# Design review: a minibinder against a Bacteroidales S24/S26 family peptidase

The target, an S24/S26 family peptidase from Bacteroidales (possibly a single domain): MDDVNEGFPAGGDASGCGSLVLDNDEFFGQVSSLLAAGQRVTLRAQGNSMFPFIAGGRDSVVLQGARGAAVGDIVLARVPGLGYVVHRVYRVGGGWLLLMGDGNLHRTERCRACDVVGCVVRIVRGRRVVDCSSPAERMLAACWRVLLPVRRYLLWVARRCAAMAGN

The starting minibinder, 74 residues long: MKNYVEGYDGDELYAFAYKRYKDKIEIARAKPGSDKRYLLRDENGNILEFDTLSEAIKYLMENFKVIFAPKDFK

Backbone model:
Amino acid sequence: MDDVNEGFPAGGDASGCGSLVLDNDEFFGQVSSLLAAGQRVTLRAQGNSMFPFIAGGRDSVVLQGARGAAVGDIVLARVPGLGYVVHRVYRVGGGWLLLMGDGNLHRTERCRACDVVGCVVRIVRGRRVVDCSSPAERMLAACWRVLLPVRRYLLWVARRCAAMAGN
Amino acid sequence: MKNYVEGYDGDELYAFAYKRYKDKIEIARAKPGSDKRYLLRDENGNILEFDTLSEAIKYLMENFKVIFAPKDFK
């Protein structure tokens, strides 16, 4: 028999659709705990800081526990003073990482290696799955890094192509 | 928008809601656009109760194709 429970918080509309509402610390704490236990976790992508490789509304990402971050990896990290980001490792130093969103031209984020919560291993795009470890994807990531001086133009083209395909 | 947890049961997508009741956690699921919430029950019809949110989420991970839906991250 169906139960309607009056005490549950609503998911944000008058139709009464509920959700498991968590603040950021609880939410990413649960994600971090699952990753530390060896579970893979799927997150819906938000925003376009990782465009064109990851786009909000289009993609979800599959995370795995951190095993050491290398240049070109996409990581979930807790950046001091900023919060949680899913960005690409741009540079690695002695105990620190420099992160950069693929859609950013200048902004970077600095964190410690211990601030990395997990690594993106797959990008899910509808029925299509992109393997982040594949040679083709790793080469695309490397090219994207090297082509930073012209990234403004590459992003302009990519956004135009996405707009044409999206409608 | 808020951080929330969704999951597929087969082809059907549900959002999950929780509430604390007598030091236990109960989980309900709802379909998008529905005002009804269905408490999660075991195979005997008993309402599932969890001591911690972590235990509840582990149950969801084991029984649904869970997707974590953050509102914001940079």
């Amino acid at each position: 028999m169906d139960d309607v429970n009056e005490g549950f918080p609503a998911g944000g509309d008058a139709s009464g659709c509920g959700s498991l509402v968590l603040d950021n610390d609880e939410f990413f704490g649960q994600v971090s705990s699952l990753l530390a236990a060896g579970q893979r976790v799927t997150l819906r992508a938000q925003g376009n800081s990782m465009f064109p490789f990851i786009a909000g509304g289009r993609d979800s990402v599959v995370l795995q526990g951190a095993r050491g971050a290398a240049v070109g990896d996409i990581v979930l990290a807790r950046v001091p003073g900023l919060g949680y980001v899913v960005h690409r490792v741009y540079r690695v130093g002695g105990g620190w990482l420099l992160l950069m969103g693929d859609g950013n031209l200048h902004r970077t984020e600095r964190c410690r290696a211990c601030d990395v919560v997990g690594c993106v291993v797959r990008i899910v795009r509808g029925r299509r799955v992109v393997d982040c470890s594949s040679p083709a994807e790793r080469m695309l990531a490397a090219c994207w890094r090297v082509l930073l001086p012209v990234r403004r133009y590459l992003l302009w083209v990519a956004r135009r192509c996405a707009a044409m395909a999206g409608n | 928008m808020k951080n929330y947890v969704e999951g597929y049961d087969g082809d059907e997508l549900y959002a999950f809601a929780y509430k604390r009741y007598k030091d236990k956690i109960e989980i309900a699921r709802a379909k998008p656009g529905s005002d009804k919430r269905y408490l999660l029950r075991d195979e005997n019809g008993n309402i599932l109760e969890f001591d911690t949110l972590s235990e509840a989420i582990k149950y969801l991970m084991e029984n649904f194709k869970v997707i974590f839906a953050p509102k914001d991250f940079k």

The site on the target had three main parts. An N-terminal loop, including Phe8, Leu20 and Leu22, lay along the binder's second strand and neighbouring side chains. A helical face presented Phe27, Phe28, Gln30, Val31 and Leu34. A target strand running from Val41 to Arg44 paired with the binder's fourth strand, beyond which the binder's tail reached target Val86.

All structures and outcomes were computed, and none was measured experimentally. Each mutant was made from, and compared with, the best design so far, called the incumbent.

## 1. Asn3Ala + Gly33Met

Binder Asn3, in the opening loop, hydrogen-bonded to target Asn24 and the Leu22 backbone and touched Phe27. Binder Gly33, also in a loop, had no lasting contact. The modelled interaction was essentially unchanged, and the start remained the incumbent. Ala3 kept the backbone pairing and the Phe27 contact but lost the side-chain hydrogen bonds. The pose shifted, and new backbone bonds from binder Met1 and Val5 may have compensated.

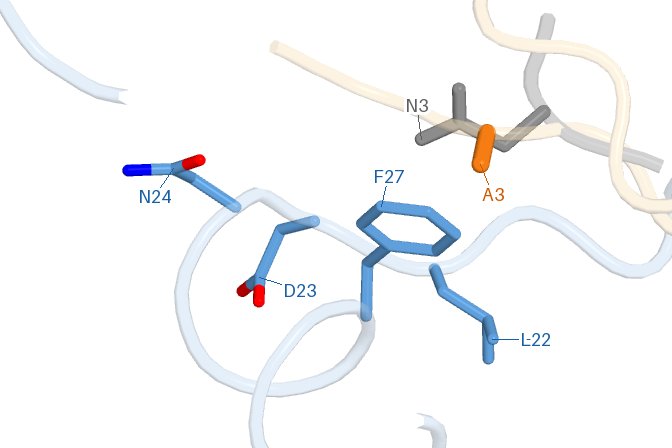
Asn3Ala beside target Leu22, Asp23, Asn24 and Phe27, with the old side chain gray, the new one orange and the target's residues blue. Here and below, any dashes link polar atoms that lie close in one sampled model; some don't hold up in repeat predictions, and the text doesn't count them.

## 2. Leu53Gly

Leu53, in the binder's helix, rested against target Leu20 and Leu22. The modelled interaction got weaker, and the mutant was dropped. Gly53 only grazed target Gln30. Removing the side chain probably uncovered the target's leucines, and glycine may also have loosened the helix.

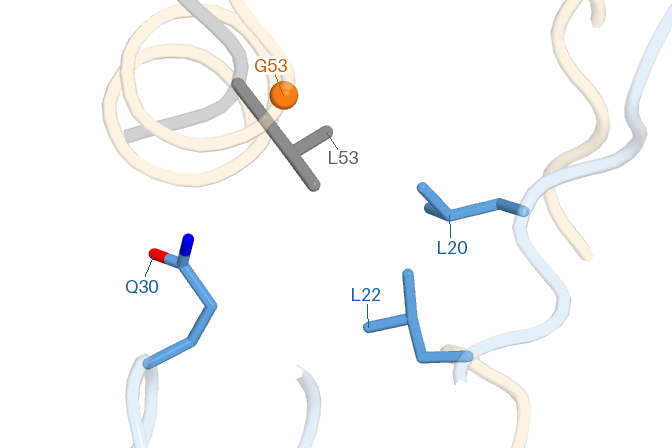
Leu53Gly with target Leu20, Leu22 and Gln30.

## 3. Ser54Asn

Ser54, next along the binder's helix, hydrogen-bonded to target Gln30. The substitution strengthened the modelled interaction, and this mutant became the incumbent. Asn54 bonded to target Ser33 as well as Gln30. Its longer side chain, ending in an amide that both donates and accepts hydrogen bonds, probably let it bridge polar residues a helical turn apart.

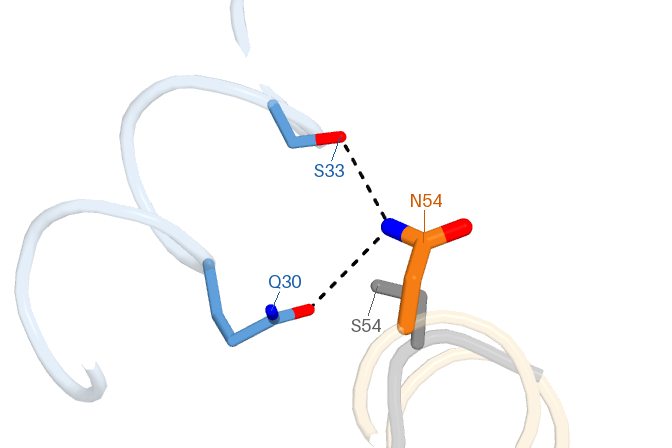
Ser54Asn with target Gln30 and Ser33.

## 4. Lys74Trp

Lys74, the binder's last residue, lay against target Val85 and paired with the Val86 backbone. With tryptophan the modelled interaction became weaker, so lysine stayed. Trp74 contacted target Leu43, Ala45, Gln46, Ile54, Val61 and Val86, and its backbone bonded to Ser49. Fitting the ring into this largely hydrophobic pocket may have cost the tail more than the added contact returned.

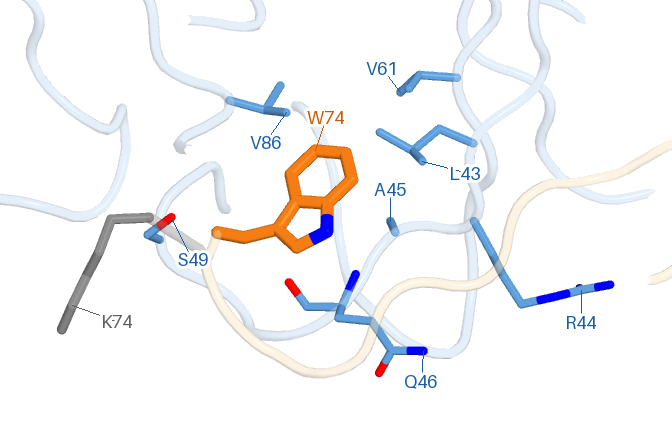
Lys74Trp among target Leu43, Arg44, Ala45, Gln46, Ser49, Val61 and Val86.

## 5. Lys19Asn + Lys74Ile

Binder Lys19, on the second strand, brushed target Gly18, while binder Lys74 still met target Val85 and Val86. The pair weakened the modelled interaction and was set aside. Asn19 touched target Cys17. Ile74 settled among target Ala45, Met50, Ile54, Val61 and Val86, with backbone bonds to Gly47 and Asn48. The pose shifted, and binder Asn3 lost its side-chain hydrogen bonds. Neither substitution could be blamed alone, although isoleucine occupied much the same pocket as tryptophan had.

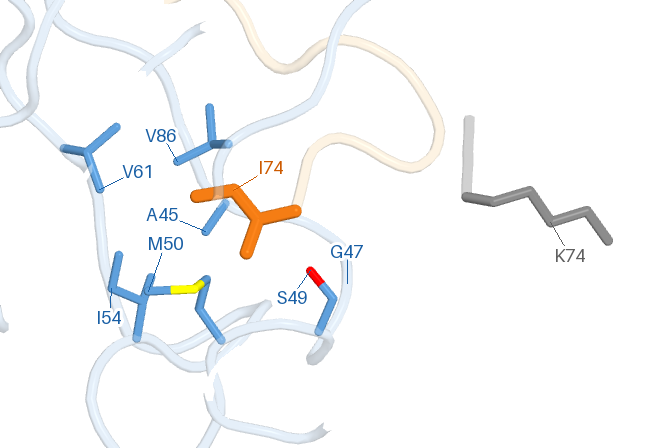
Lys74Ile, with the old binder laid onto the new pose, near target Ala45, Gly47, Ser49, Met50, Ile54, Val61 and Val86.

## 6. Tyr38Phe + Pro70Phe

Binder Tyr38, in a loop, skimmed target Glu6. Pro70, just past the binder's fourth strand, sat against target Phe27 and Leu43, with its backbone bonded to Gln46. The modelled interaction got much weaker, and neither substitution was kept. Phe38 made slight contact with target Asp3, while Phe70 met target Asn24, Phe27, Phe28 and Tyr84. The Gln46 bond disappeared, and binder Ala69 left target Arg44. Losing proline's compact, rigid ring was a plausible cause, but it was not tested separately.

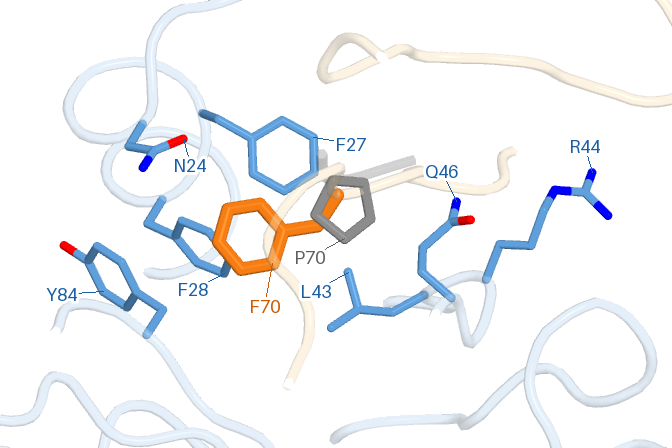
Pro70Phe with target Asn24, Phe27, Phe28, Leu43, Arg44, Gln46 and Tyr84.

## 7. Ala17Val

Ala17, on the binder's second strand, touched target Leu20. The result was a weaker modelled interaction, and alanine was retained. Val17 contacted target Phe8 instead, and binder Tyr18 lost target Leu22, although new contacts formed nearer the target's N-terminus. Branching close to the backbone may have pushed the target loop into a less favorable path.

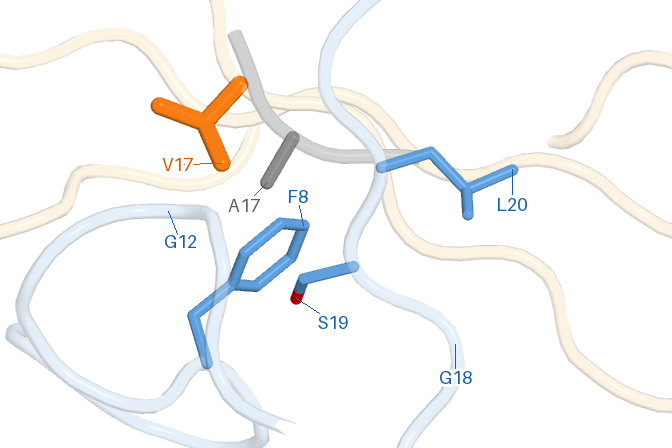
Ala17Val with target Phe8, Gly12, Gly18, Ser19 and Leu20.

## 8. Leu13Val

Leu13, earlier on the same binder strand, made only glancing contact with target Arg44. The modelled interaction weakened sharply, and the incumbent stood. Val13 had no persistent target contact, and binder Ala17, Tyr18 and Leu53 lost target Leu20, Leu22 and Gln30 respectively, while other contacts formed at Leu20. Direct contacts did not explain so large an effect. Leucine may have supported the binder's own fold.

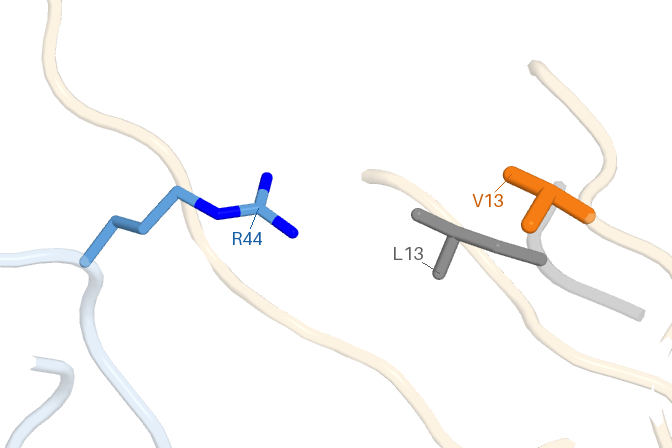
Leu13Val near target Arg44.

## 9. Asp9Ile

Asp9, on the binder's first strand, had no regular partner on the target. Isoleucine made the modelled interaction weaker and was not carried forward. It also stayed clear of the target, and the only gain was between binder Tyr38 and target Asp2. The contacts left this result unexplained.

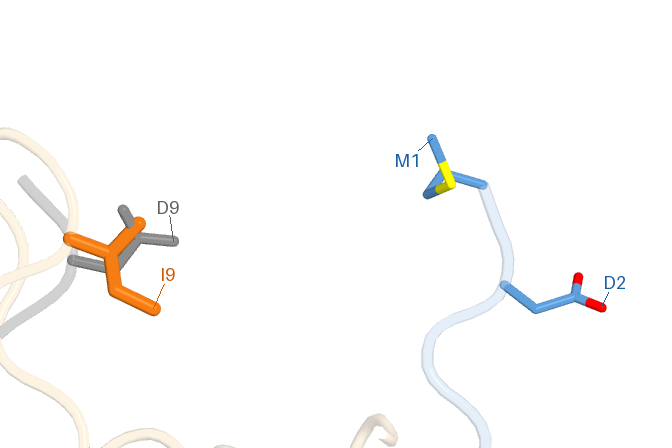
Asp9Ile with target Met1 and Asp2.

## 10. Tyr18Phe

Tyr18, on the binder's second strand, leaned on target Leu22 and paired with the Ser19 backbone. The modelled interaction grew stronger, and Phe18 joined Asn54 in the incumbent. Phe18 paired with the target Leu20 backbone and contacted both Leu20 and Leu22. Binder Arg20 gained a backbone bond to target Gly18, binder Ile25 reached target Leu20, and binder Pro70 reached target Phe28. Without its hydroxyl, the ring probably sat more comfortably among the leucines, letting the strand pairing extend.

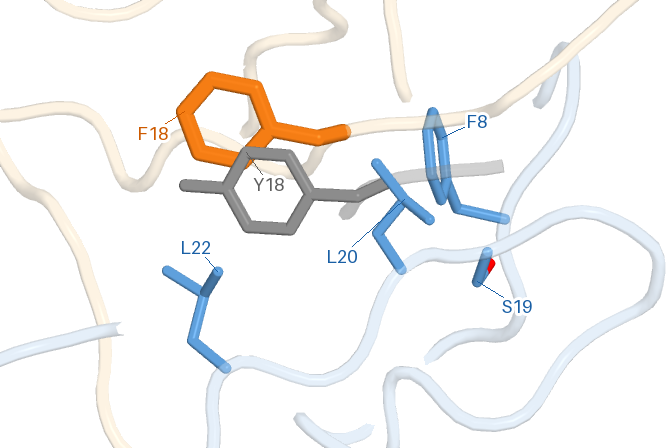
Tyr18Phe with target Phe8, Ser19, Leu20 and Leu22.

## 11. Ala17Glu

In the new incumbent, binder Ala17 had no consistent target contact. The modelled interaction stayed about level, so alanine remained. Glu17 found no partner either. Size alone therefore seemed not to explain the earlier valine result, although the two mutants came from different incumbents.

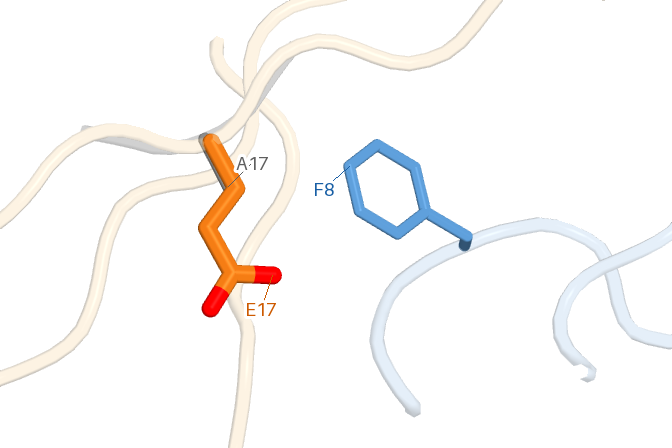
Ala17Glu near target Phe8.

## 12. Arg37Ala

Binder Arg37, in a loop, lay against target Phe8 and bonded backbone to backbone with Glu6. Shortening it made little difference to the modelled interaction, and the incumbent was kept. Ala37 still touched target Phe8 and now bonded to that residue's backbone, suggesting that the long, charged side chain was dispensable.

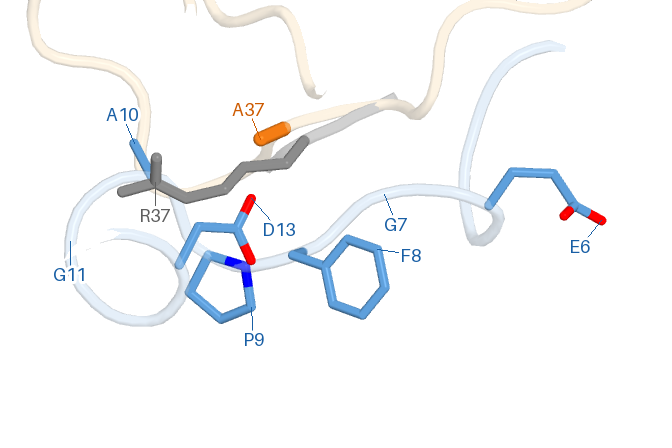
Arg37Ala beside target Glu6, Gly7, Phe8, Pro9, Ala10, Gly11 and Asp13.

## 13. Phe68Gln

Phe68, on the binder's fourth strand, nestled among target Phe27, Val31, Leu34 and Val41, while its backbone paired with Thr42 and Arg44. The modelled interaction became far weaker, and the mutant was discarded. It could not be placed reliably on the target, so no new contacts could be assigned. A polar amide was probably a poor replacement for a ring that filled the hydrophobic groove between the target's helix and strand.

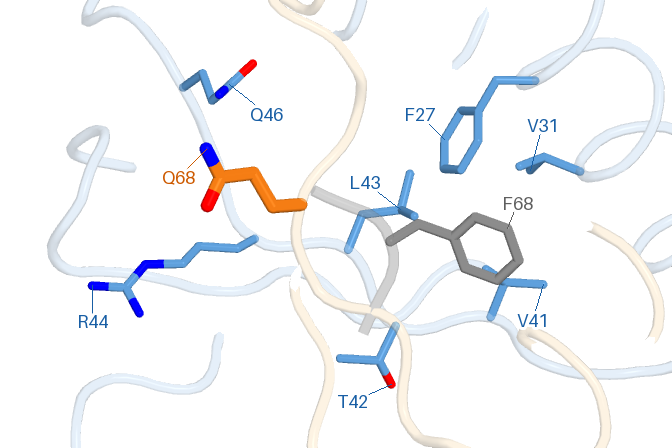
Phe68Gln with target Phe27, Val31, Val41, Thr42, Leu43, Arg44 and Gln46.

## 14. Asp35Trp

Asp35 sat in a binder loop without sustained target contact. The modelled interaction held roughly steady, and the substitution was not adopted. Trp35 did not engage the target either, so its large ring apparently had nothing to contribute there.

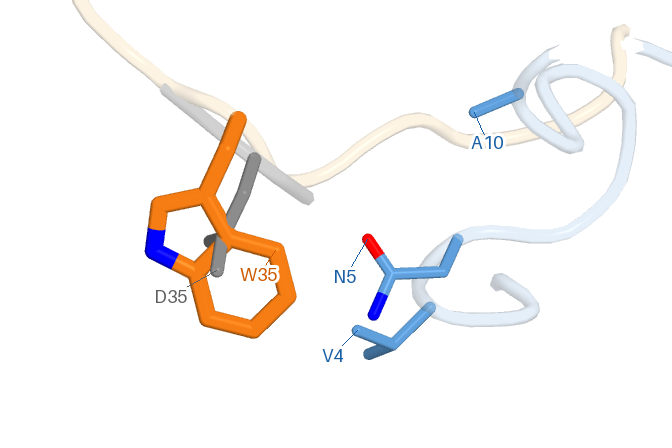
Asp35Trp with target Val4, Asn5 and Ala10.

## 15. Met1Gln + Lys74Leu

Binder Met1 had no stable target contact. At the other terminus, binder Lys74 by now touched target Leu82 and Val85, with its backbone bonded to Ser49, Tyr84 and His87. Together the substitutions gave a stronger modelled interaction, and both entered the incumbent. Gln1 stayed free, and Leu74 only brushed target Ser49, Val86 and His87. Binder Phe73 gained target Ala45 and lost Val85, while binder Pro70 lost target Leu43. The tail may have settled more favorably, but the contacts gave no clear explanation, and neither substitution was tested alone.

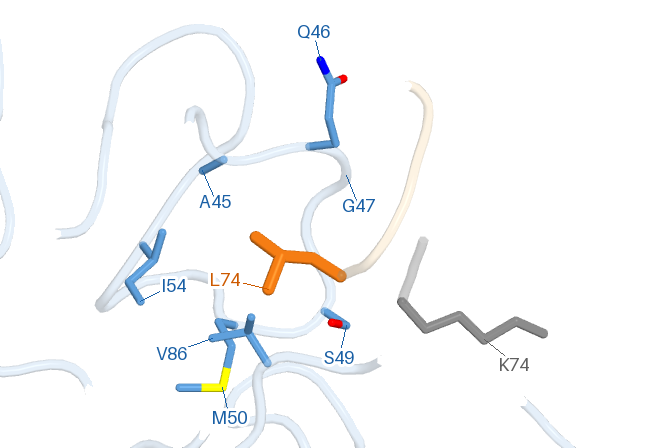
Lys74Leu with target Ala45, Gln46, Gly47, Ser49, Met50, Ile54 and Val86.

## 16. Lys19Gln + Leu39Met

Binder Lys19, on the second strand, touched target Phe8, and binder Leu39, in a loop, touched target Glu6 and Phe8. The modelled interaction was about the same, leaving the incumbent in place. Both new residues kept Phe8. Gln19 added target Cys17, Met39 lost Glu6, and binder Tyr38 lost target Asp3. Keeping Phe8 covered may have mattered more than which side chains covered it.

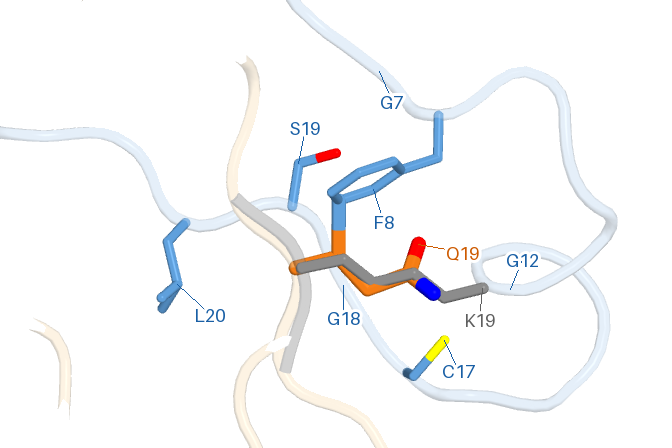
Lys19Gln with target Gly7, Phe8, Gly12, Cys17, Gly18, Ser19 and Leu20.

## The final design and what the target wants

The best design was mutant 15, carrying Met1Gln + Tyr18Phe + Ser54Asn + Lys74Leu relative to the start. Its modelled interaction was far stronger than the start's, and its interface was predicted with confidence.

Final sequence: QKNYVEGYDGDELYAFAFKRYKDKIEIARAKPGSDKRYLLRDENGNILEFDTLNEAIKYLMENFKVIFAPKDFL

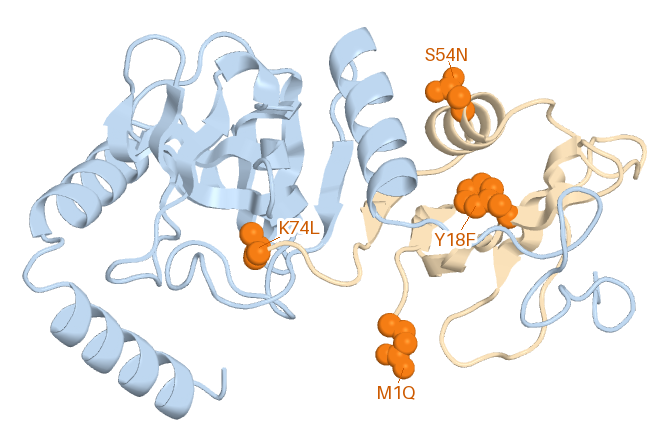
The whole final complex, with the target pale blue, the binder pale orange and the side chains that differ from the start as orange spheres.

The predictions favored a hydrophobic anchor, phenylalanine, at binder position 68, seated against target Phe27, Val31, Leu34 and Val41 with its backbone paired to the target strand. Binder Pro70 and Phe73 extended that surface in the final model, and binder Glu6 formed a salt bridge with target Arg44, although positions 6 and 73 were never varied. Over target Leu20 and Leu22, the predictions favored nonpolar side chains, with phenylalanine ahead of tyrosine at binder position 18 and leucine ahead of glycine at 53. At binder position 54 they favored an amide that reached both target Gln30 and Ser33.

The predictions disfavored glutamine at binder position 68, valine at 17, and the pair of substitutions that replaced Pro70. Both mutants that buried residue 74 near target Ile54 and Val61 fared worse, whereas a lightly engaged leucine, together with Gln1, fared better. Binder Leu13 and Asp9 were worth keeping despite little or no target contact, while positions 35 and 37 tolerated large changes without predicted gain.